Side-chain swaps in a nanobody against a Sulfolobaceae nucleotidyl transferase domain

The target is a polymerase nucleotidyl transferase domain-containing protein from Sulfolobaceae, and the binder is a nanobody (VHH) of 124 residues.

Target sequence: MGKGKSAIESQIRMLKLAKEIVEEVASSFPNLEEVYIFGSRARGDYLDTSDIDILFVFKGIKEMNVFDRMYMVSRFIRGNVDYIVLDEGEKDRVKDKVLFWKREKGFVLL

Starting binder sequence: EVQLLESGGGEVQPGGSLRLSCAASGFTSSRDPSSWYRQAPGKQREWVSIISRRGFTDYAESVKGRFTISRDNAKNTLYLQMSSLRAEDTAVYYCARLPLGAGGQLLGSQYAYWGQGTLVTVKP

Here is the predicted structure of the unmutated complex.
Amino acid sequence: MGKGKSAIESQIRMLKLAKEIVEEVASSFPNLEEVYIFGSRARGDYLDTSDIDILFVFKGIKEMNVFDRMYMVSRFIRGNVDYIVLDEGEKDRVKDKVLFWKREKGFVLL
Amino acid sequence: EVQLLESGGGEVQPGGSLRLSCAASGFTSSRDPSSWYRQAPGKQREWVSIISRRGFTDYAESVKGRFTISRDNAKNTLYLQMSSLRAEDTAVYYCARLPLGAGGQLLGSQYAYWGQGTLVTVKP
């Protein structure tokens, strides 16, 4: 394990923020199906100052352009968060991701 | 006034390469999430690639391994390096940008901005 105390505290804080955001988005959009963490925080090679990378997976948005998708979610985004919004048929375009939340199951233990 | 201007399109033989550029002006940030789309004649516009604010990239499966999206923040320019081109890559290519404020949030009711497109023709 190559993480110091500062990096571990950063991960806890960022995952808590992600959880709050996901609760708000899930409340607002019944068609949110899954949320993943990806990027450096999913791989474990993040820095204290790294954004948390969140993948929101929705049903039924294949026809929306990328900016309409991001706009739809944007009012809930705050802090050092980077995010992508994909249709359920597109989710494997993001590799090395970790499931964080799933409709009907709730949050995965992190 | 904000503007996106694509360039670099043209005719190319199968297996060839092209580099598309999308110069942005009038935007307050050079790191807005940015994307390439394409539209072949008679088809719906399809997503090709995205680069996020922090530099995460992703690609449509049909172009993965052949196309590379990148960005030069100093020049406020988005690129698409295309290699191993095939006839099915023939399309008008558009860049798109979603301007975000500090912290990654959209500013008000802004919509995505699109360029006018640049034509790529891969000969049969």

The site on the target offers several kinds of chemistry. A helix carries the nonpolar and aromatic side chains of Val66, Phe67, Met70 and Tyr71, then leads through Ser74 to a loop containing Arg78 and Gly79. Strands contribute the acidic Asp51, Asp53 and Asp82, along with Tyr83 and Ile84, while Arg43 and Arg93 add positive charge.

All structures and binding outcomes here are computed predictions, and none has been checked by experiment. Residues are numbered sequentially along each chain, without an antibody numbering scheme. Each trial makes one swap in the template, the best design so far, within one of the binder's three complementarity-determining regions (CDRs).

Trial 1. Alanine 96 to methionine, at the base of the binder's CDR3, is predicted to weaken binding relative to the template. Neither the starting design nor the variant can be placed on the target with confidence, so there are no reliable contacts to compare. Methionine is much longer than alanine, and a shortage of room is one possible explanation.

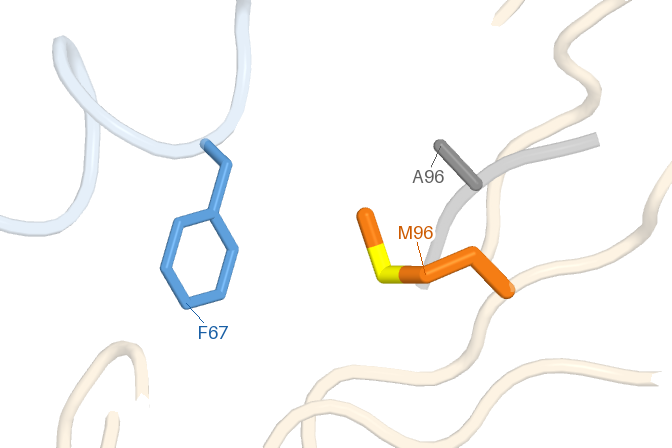
Alanine 96 to methionine near target Phe67, with the old side chain in gray, the new one in orange and target residues in blue. These views use one predicted model apiece and draw its polar contacts as dashes; the discussion ignores those that don't recur across predictions.

Trial 2. For the binder in complex with the target, alanine 96 to phenylalanine is modelled as an affinity-reducing swap. The binding geometry is again uncertain. A flexible chain and a rigid ring both fare worse than a methyl group, which suggests that small size matters more here than added nonpolar surface. Ala96 stays.

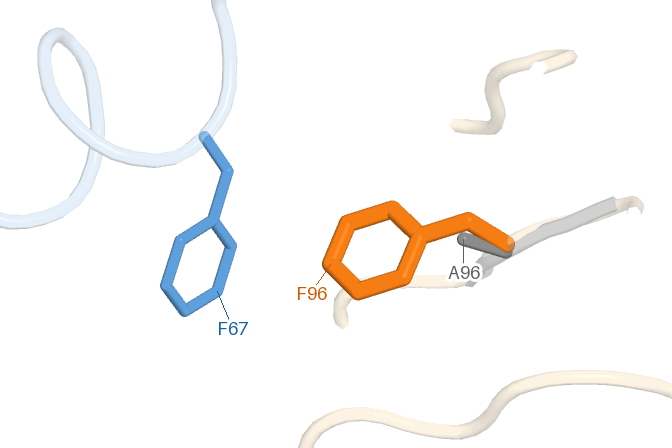
Alanine 96 to phenylalanine near target Phe67, with the old binder laid onto the new pose.

Trial 3. With aspartate 58 to asparagine, in CDR2, predicted binding to the target is impaired. Neither form has a dependable pose. Asparagine keeps nearly the same shape while giving up the negative charge, so the charge may be what is useful, and the template retains it.

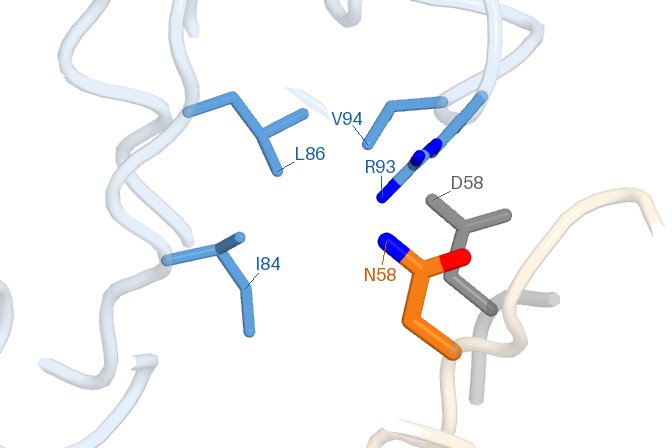
Aspartate 58 to asparagine, with target Ile84, Leu86, Arg93 and Val94.

Trial 4. Following serine 34 to arginine, in CDR1, computed affinity decreases relative to the template. No trustworthy contacts are available to explain this. In nanobodies this position commonly faces into the fold, where a long, charged side chain would be hard to accommodate.

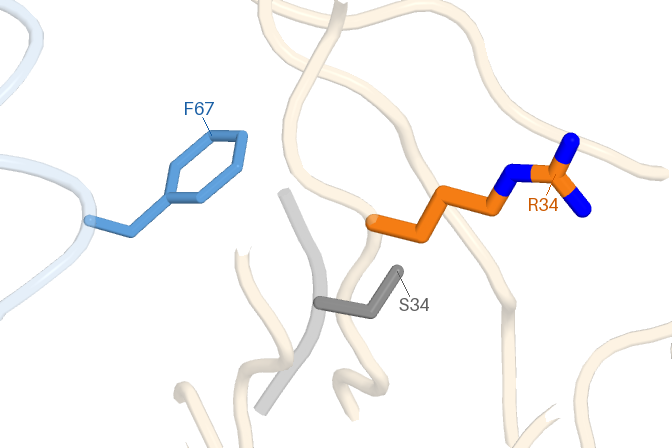
Serine 34 to arginine, with target Phe67.

Trial 5. The serine 35 to asparagine variant, also in CDR1, is expected to bind less tightly than the template. The swap keeps the position polar but replaces a small hydroxyl with a larger amide. The extra bulk may be unwelcome, although the binder's placement is too uncertain to show a clash.

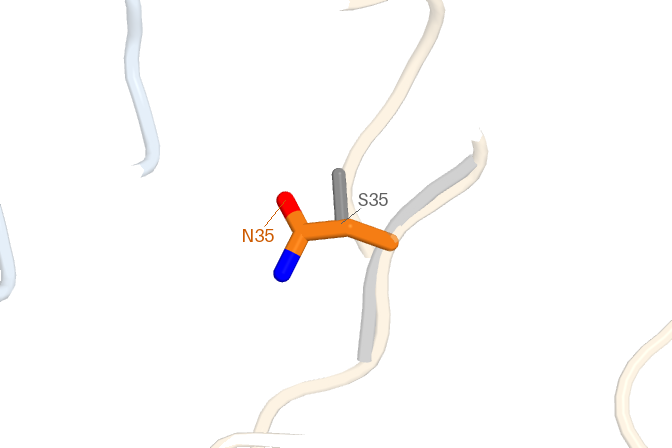
Serine 35 to asparagine, with the old binder superimposed on the new pose.

Trial 6. Glutamine 105 to methionine, in CDR3, leaves predicted binding about unchanged. The glutamine's contacts cannot be read from the uncertain starting pose, and the methionine finds no consistent partner on the target. A nonpolar side chain usually helps by becoming buried, so this one plausibly has little to offer. The template keeps Gln105.

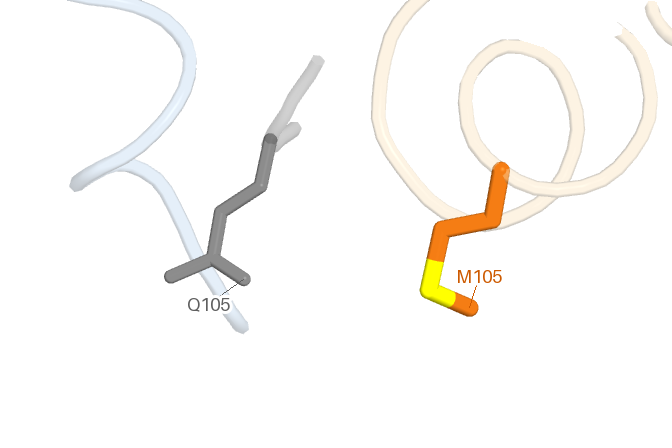
Glutamine 105 to methionine, with the old binder overlaid on the new pose.

Trial 7. Phenylalanine 56 to valine, in CDR2, is predicted to be an affinity-reducing change. Both residues are hydrophobic, but valine lacks the reach and flat face of the ring. With no settled pose before or after, the tentative inference is that hydrophobic character alone is insufficient here.

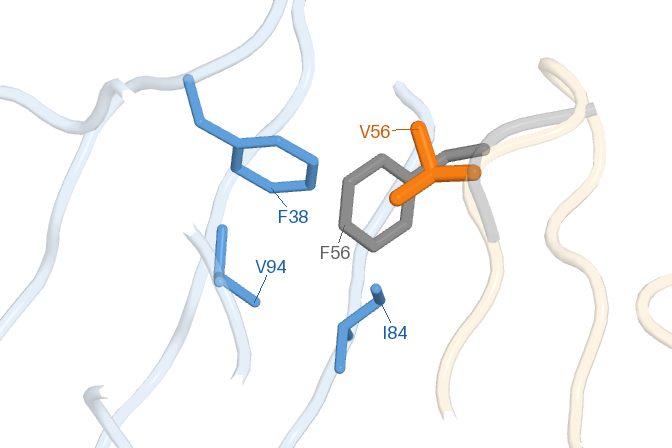
Phenylalanine 56 to valine, with target Phe38, Ile84 and Val94.

Trial 8. Under serine 35 to methionine, modelled binding is impaired. The complex remains poorly defined, so contacts give no explanation. Polar asparagine and nonpolar methionine both lose to serine at this CDR1 position, which points toward size as their shared drawback.

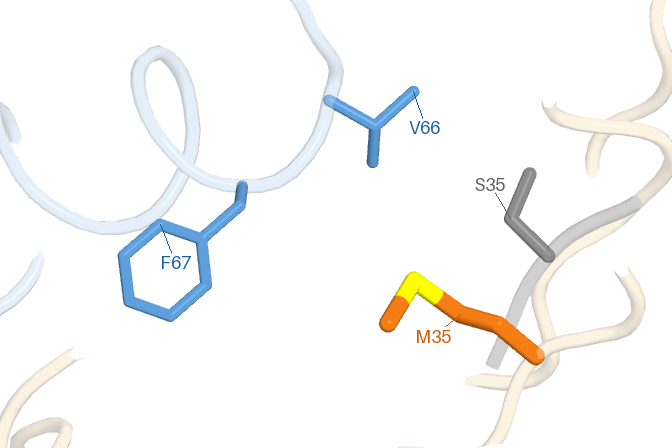
Serine 35 to methionine, with target Val66 and Phe67.

Trial 9. After phenylalanine 56 to threonine, predicted affinity falls below that of the template. Threonine resembles valine in shape but carries a hydroxyl, and it too yields no reliable pose. Both swaps remove the aromatic ring from this part of CDR2, making its loss the likeliest common cause.

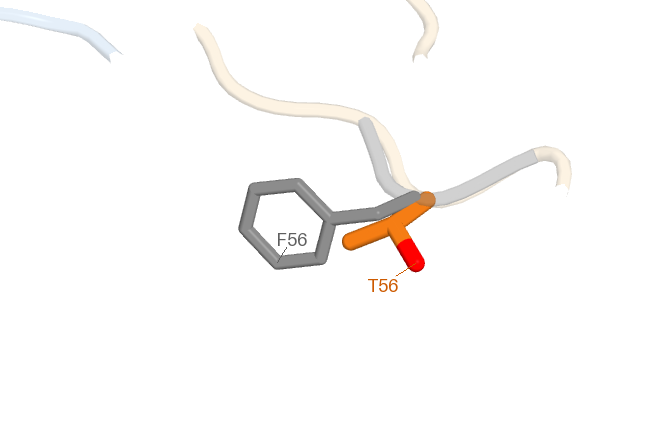
Phenylalanine 56 to threonine, with the old binder laid onto the new pose.

Trial 10. The leucine 98 to aspartate variant, in CDR3, is expected to hold the target less tightly than the template does. Contacts cannot be assigned for either residue. If the leucine lies against a nonpolar surface, an aspartate would cover less of it and pay a penalty for shedding the water around its charge.

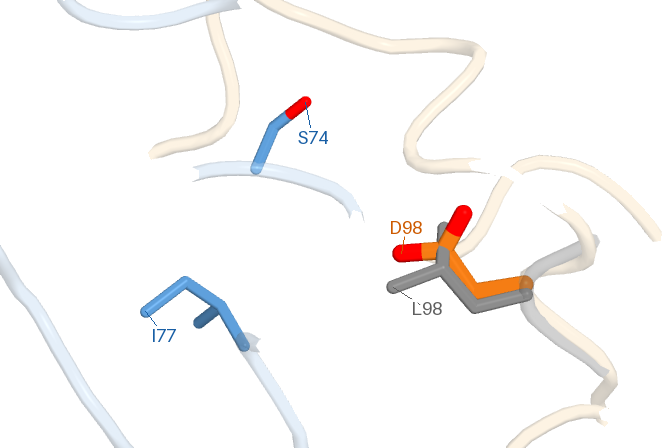
Leucine 98 to aspartate near target Ser74 and Ile77, with the old binder superimposed on the new pose.

Trial 11. Serine 35 to tryptophan weakens computed binding relative to the template, again without a dependable pose. An amide, a thioether and a large aromatic ring have now each done worse at this position. They share little except being bigger than serine, which strengthens the case for limited space. The starting design is still the template.

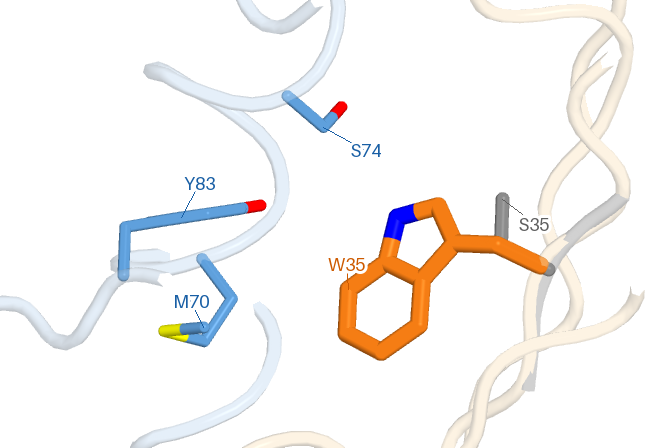
Serine 35 to tryptophan near target Met70, Ser74 and Tyr83, with the old binder overlaid on the new pose.

Trial 12. In the modelled complex, arginine 53 to methionine, in CDR2, is an affinity-enhancing swap. Whereas the arginine form has no reliable placement, binder Met53 rests against target Asp82. An arginine might seem the natural neighbour for an aspartate, but a salt bridge needs suitable geometry as well as opposite charges. The slimmer, neutral methionine may fit this surface more easily and cost less to remove from water. That remains an inference, since the arginine's contacts are unknown. Met53 is carried forward in the new template.

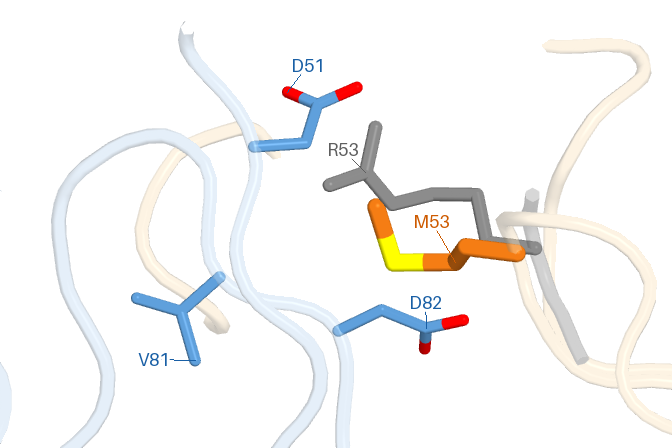
Arginine 53 to methionine, with target Asp51, Val81 and Asp82.

Trial 13. With leucine 100 to valine, in CDR3, predicted binding is improved. The leucine only grazes target Ser74 and Tyr83, whereas the shorter valine packs against both, and the binder shifts on the target. Binder Arg31 gains salt bridges to target Asp51 and Asp82, and binder Tyr37 trades a hydrogen bond with target Asn65 for packing against target Phe67. The shift also costs the contact of binder Trp47 with target Val66 and the hydrogen bond from binder Ser52 to target Asp82. A compact, branched side chain may let the binder seat more favorably, so the gain could lie in the whole rearrangement as much as in the valine's own contacts. Val100 joins Met53 in the template.

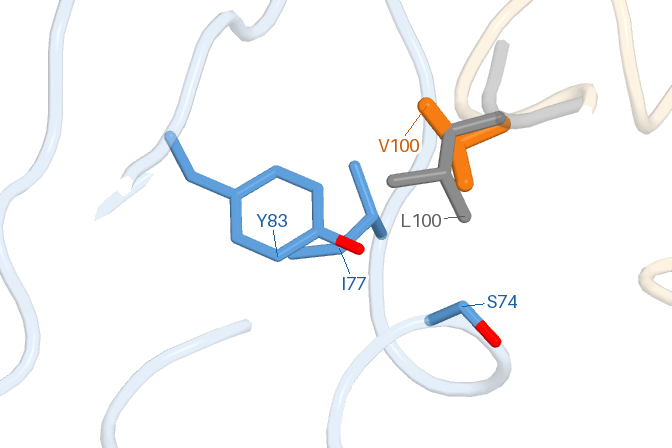
Leucine 100 to valine near target Ser74, Ile77 and Tyr83, with the old binder laid onto the new pose.

Trial 14. Following serine 52 to threonine, in CDR2, computed affinity increases over that of the template. Both residues lie against target Met70, so a change of partners does not explain the result. Threonine keeps the hydroxyl and adds a methyl group, which may fill space beside the methionine or restrict the motion of the loop. Thr52 is carried forward with Met53 and Val100.

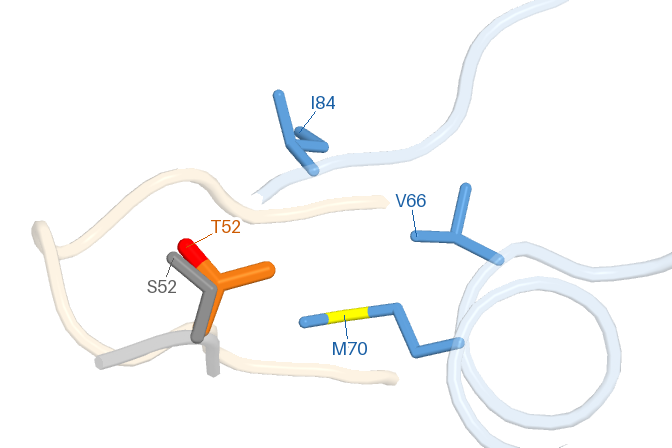
Serine 52 to threonine, with target Val66, Met70 and Ile84.

Trial 15. The phenylalanine 56 to tyrosine variant is predicted to bind far less tightly than the template. The phenylalanine packs against target Ile84 and Arg93, but the tyrosine keeps only a glancing contact with Arg93. The losses spread: binder Arg31 gives up its salt bridge to target Asp82, binder Asp58 its salt bridge to target Arg93, and binder Met53 its packing against target Tyr83. The added hydroxyl probably cannot be accommodated where the ring sits, and so disturbs the surrounding interface. Taken with valine and threonine, this suggests a position that needs the full ring and has no place for a polar tip.

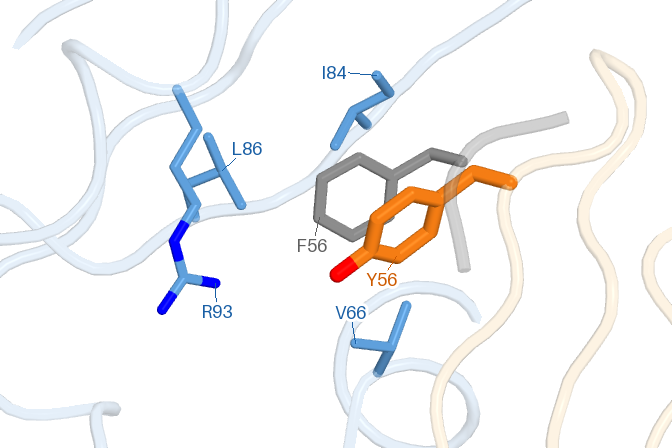
Phenylalanine 56 to tyrosine, with target Val66, Ile84, Leu86 and Arg93.

Trial 16. Leucine 107 to aspartate, in CDR3, leaves modelled binding about level with the template. Neither residue makes lasting contact with the target, which probably explains why so large a chemical change is tolerated. A close approach between the positive charges of binder Arg54 and target Arg43 disappears, but this brings no clear net benefit. The template keeps Leu107.

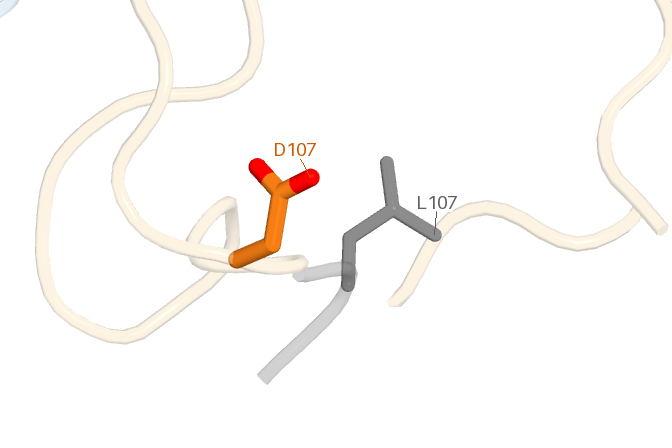
Leucine 107 to aspartate, with the old binder superimposed on the new pose.

Trial 17. Aspartate 58 to glycine, in CDR2, is predicted to be a strongly affinity-reducing swap. In the template, the aspartate packs against target Val66 and forms a salt bridge with target Arg93. Glycine has no side chain for either role and makes the backbone more flexible, and the variant can no longer be placed with confidence. Asparagine also fares worse here in the starting design, so the missing negative charge is the simplest explanation covering both. Asp58 stays.

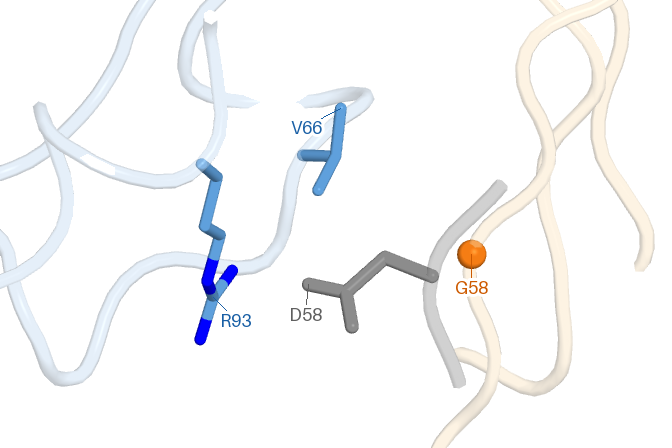
Aspartate 58 to glycine, with target Val66 and Arg93.

The best design overall is the template from trial 14, which combines serine 52 to threonine, arginine 53 to methionine and leucine 100 to valine. Its predicted binding is far better than that of the starting design, and its interface is modelled with confidence.

Final binder sequence: EVQLLESGGGEVQPGGSLRLSCAASGFTSSRDPSSWYRQAPGKQREWVSIITMRGFTDYAESVKGRFTISRDNAKNTLYLQMSSLRAEDTAVYYCARLPVGAGGQLLGSQYAYWGQGTLVTVKP

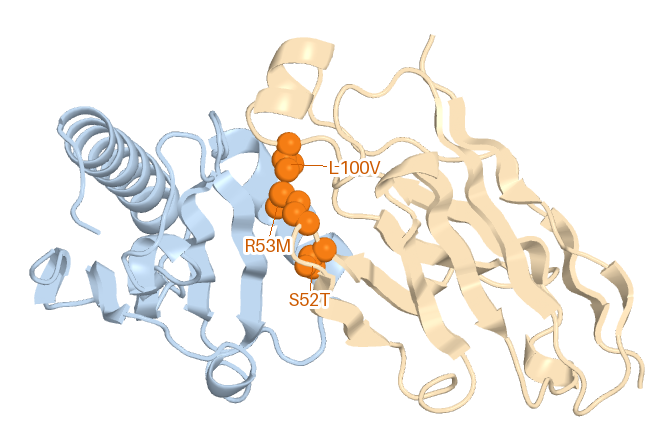
The whole final complex, with the target in pale blue, the binder in pale orange and the side chains that differ from the start as orange spheres.

Over the target's helix, the predictions favor a close-fitting, largely nonpolar surface. Target Phe67 is surrounded by binder Ser35, Tyr37, Ile50, Ala96, Leu98 and Ala112, with Leu98 also reaching target Met70, Tyr71 and Ser74. Small side chains are preferred at binder positions 35 and 96, and leucine over aspartate at 98, although these preferences come from trials without a reliable pose. Compact, branched residues suit binder position 52, where threonine meets target Met70, and position 100, where valine meets target Ser74 and Tyr83.

Around the strands and target Arg93, the predictions favor exact shape and well-placed charge. The strongest evidence is for binder Phe56 against target Ile84 and Arg93, and for binder Asp58 paired with that same arginine. Binder Arg31 and Arg54, neither varied here, supply salt bridges to the target's acidic patch, while binder position 53 does better with neutral methionine than with another arginine. Binder Ala102 and Gln105 hydrogen-bond to the backbone of target Gly79, but their contribution in this pose is untested.

The swaps to avoid, according to these predictions, are arginine at binder position 34, added bulk at 35 or 96, an acid at 98, a smaller or hydroxyl-bearing replacement for Phe56, and loss of the negative charge at 58.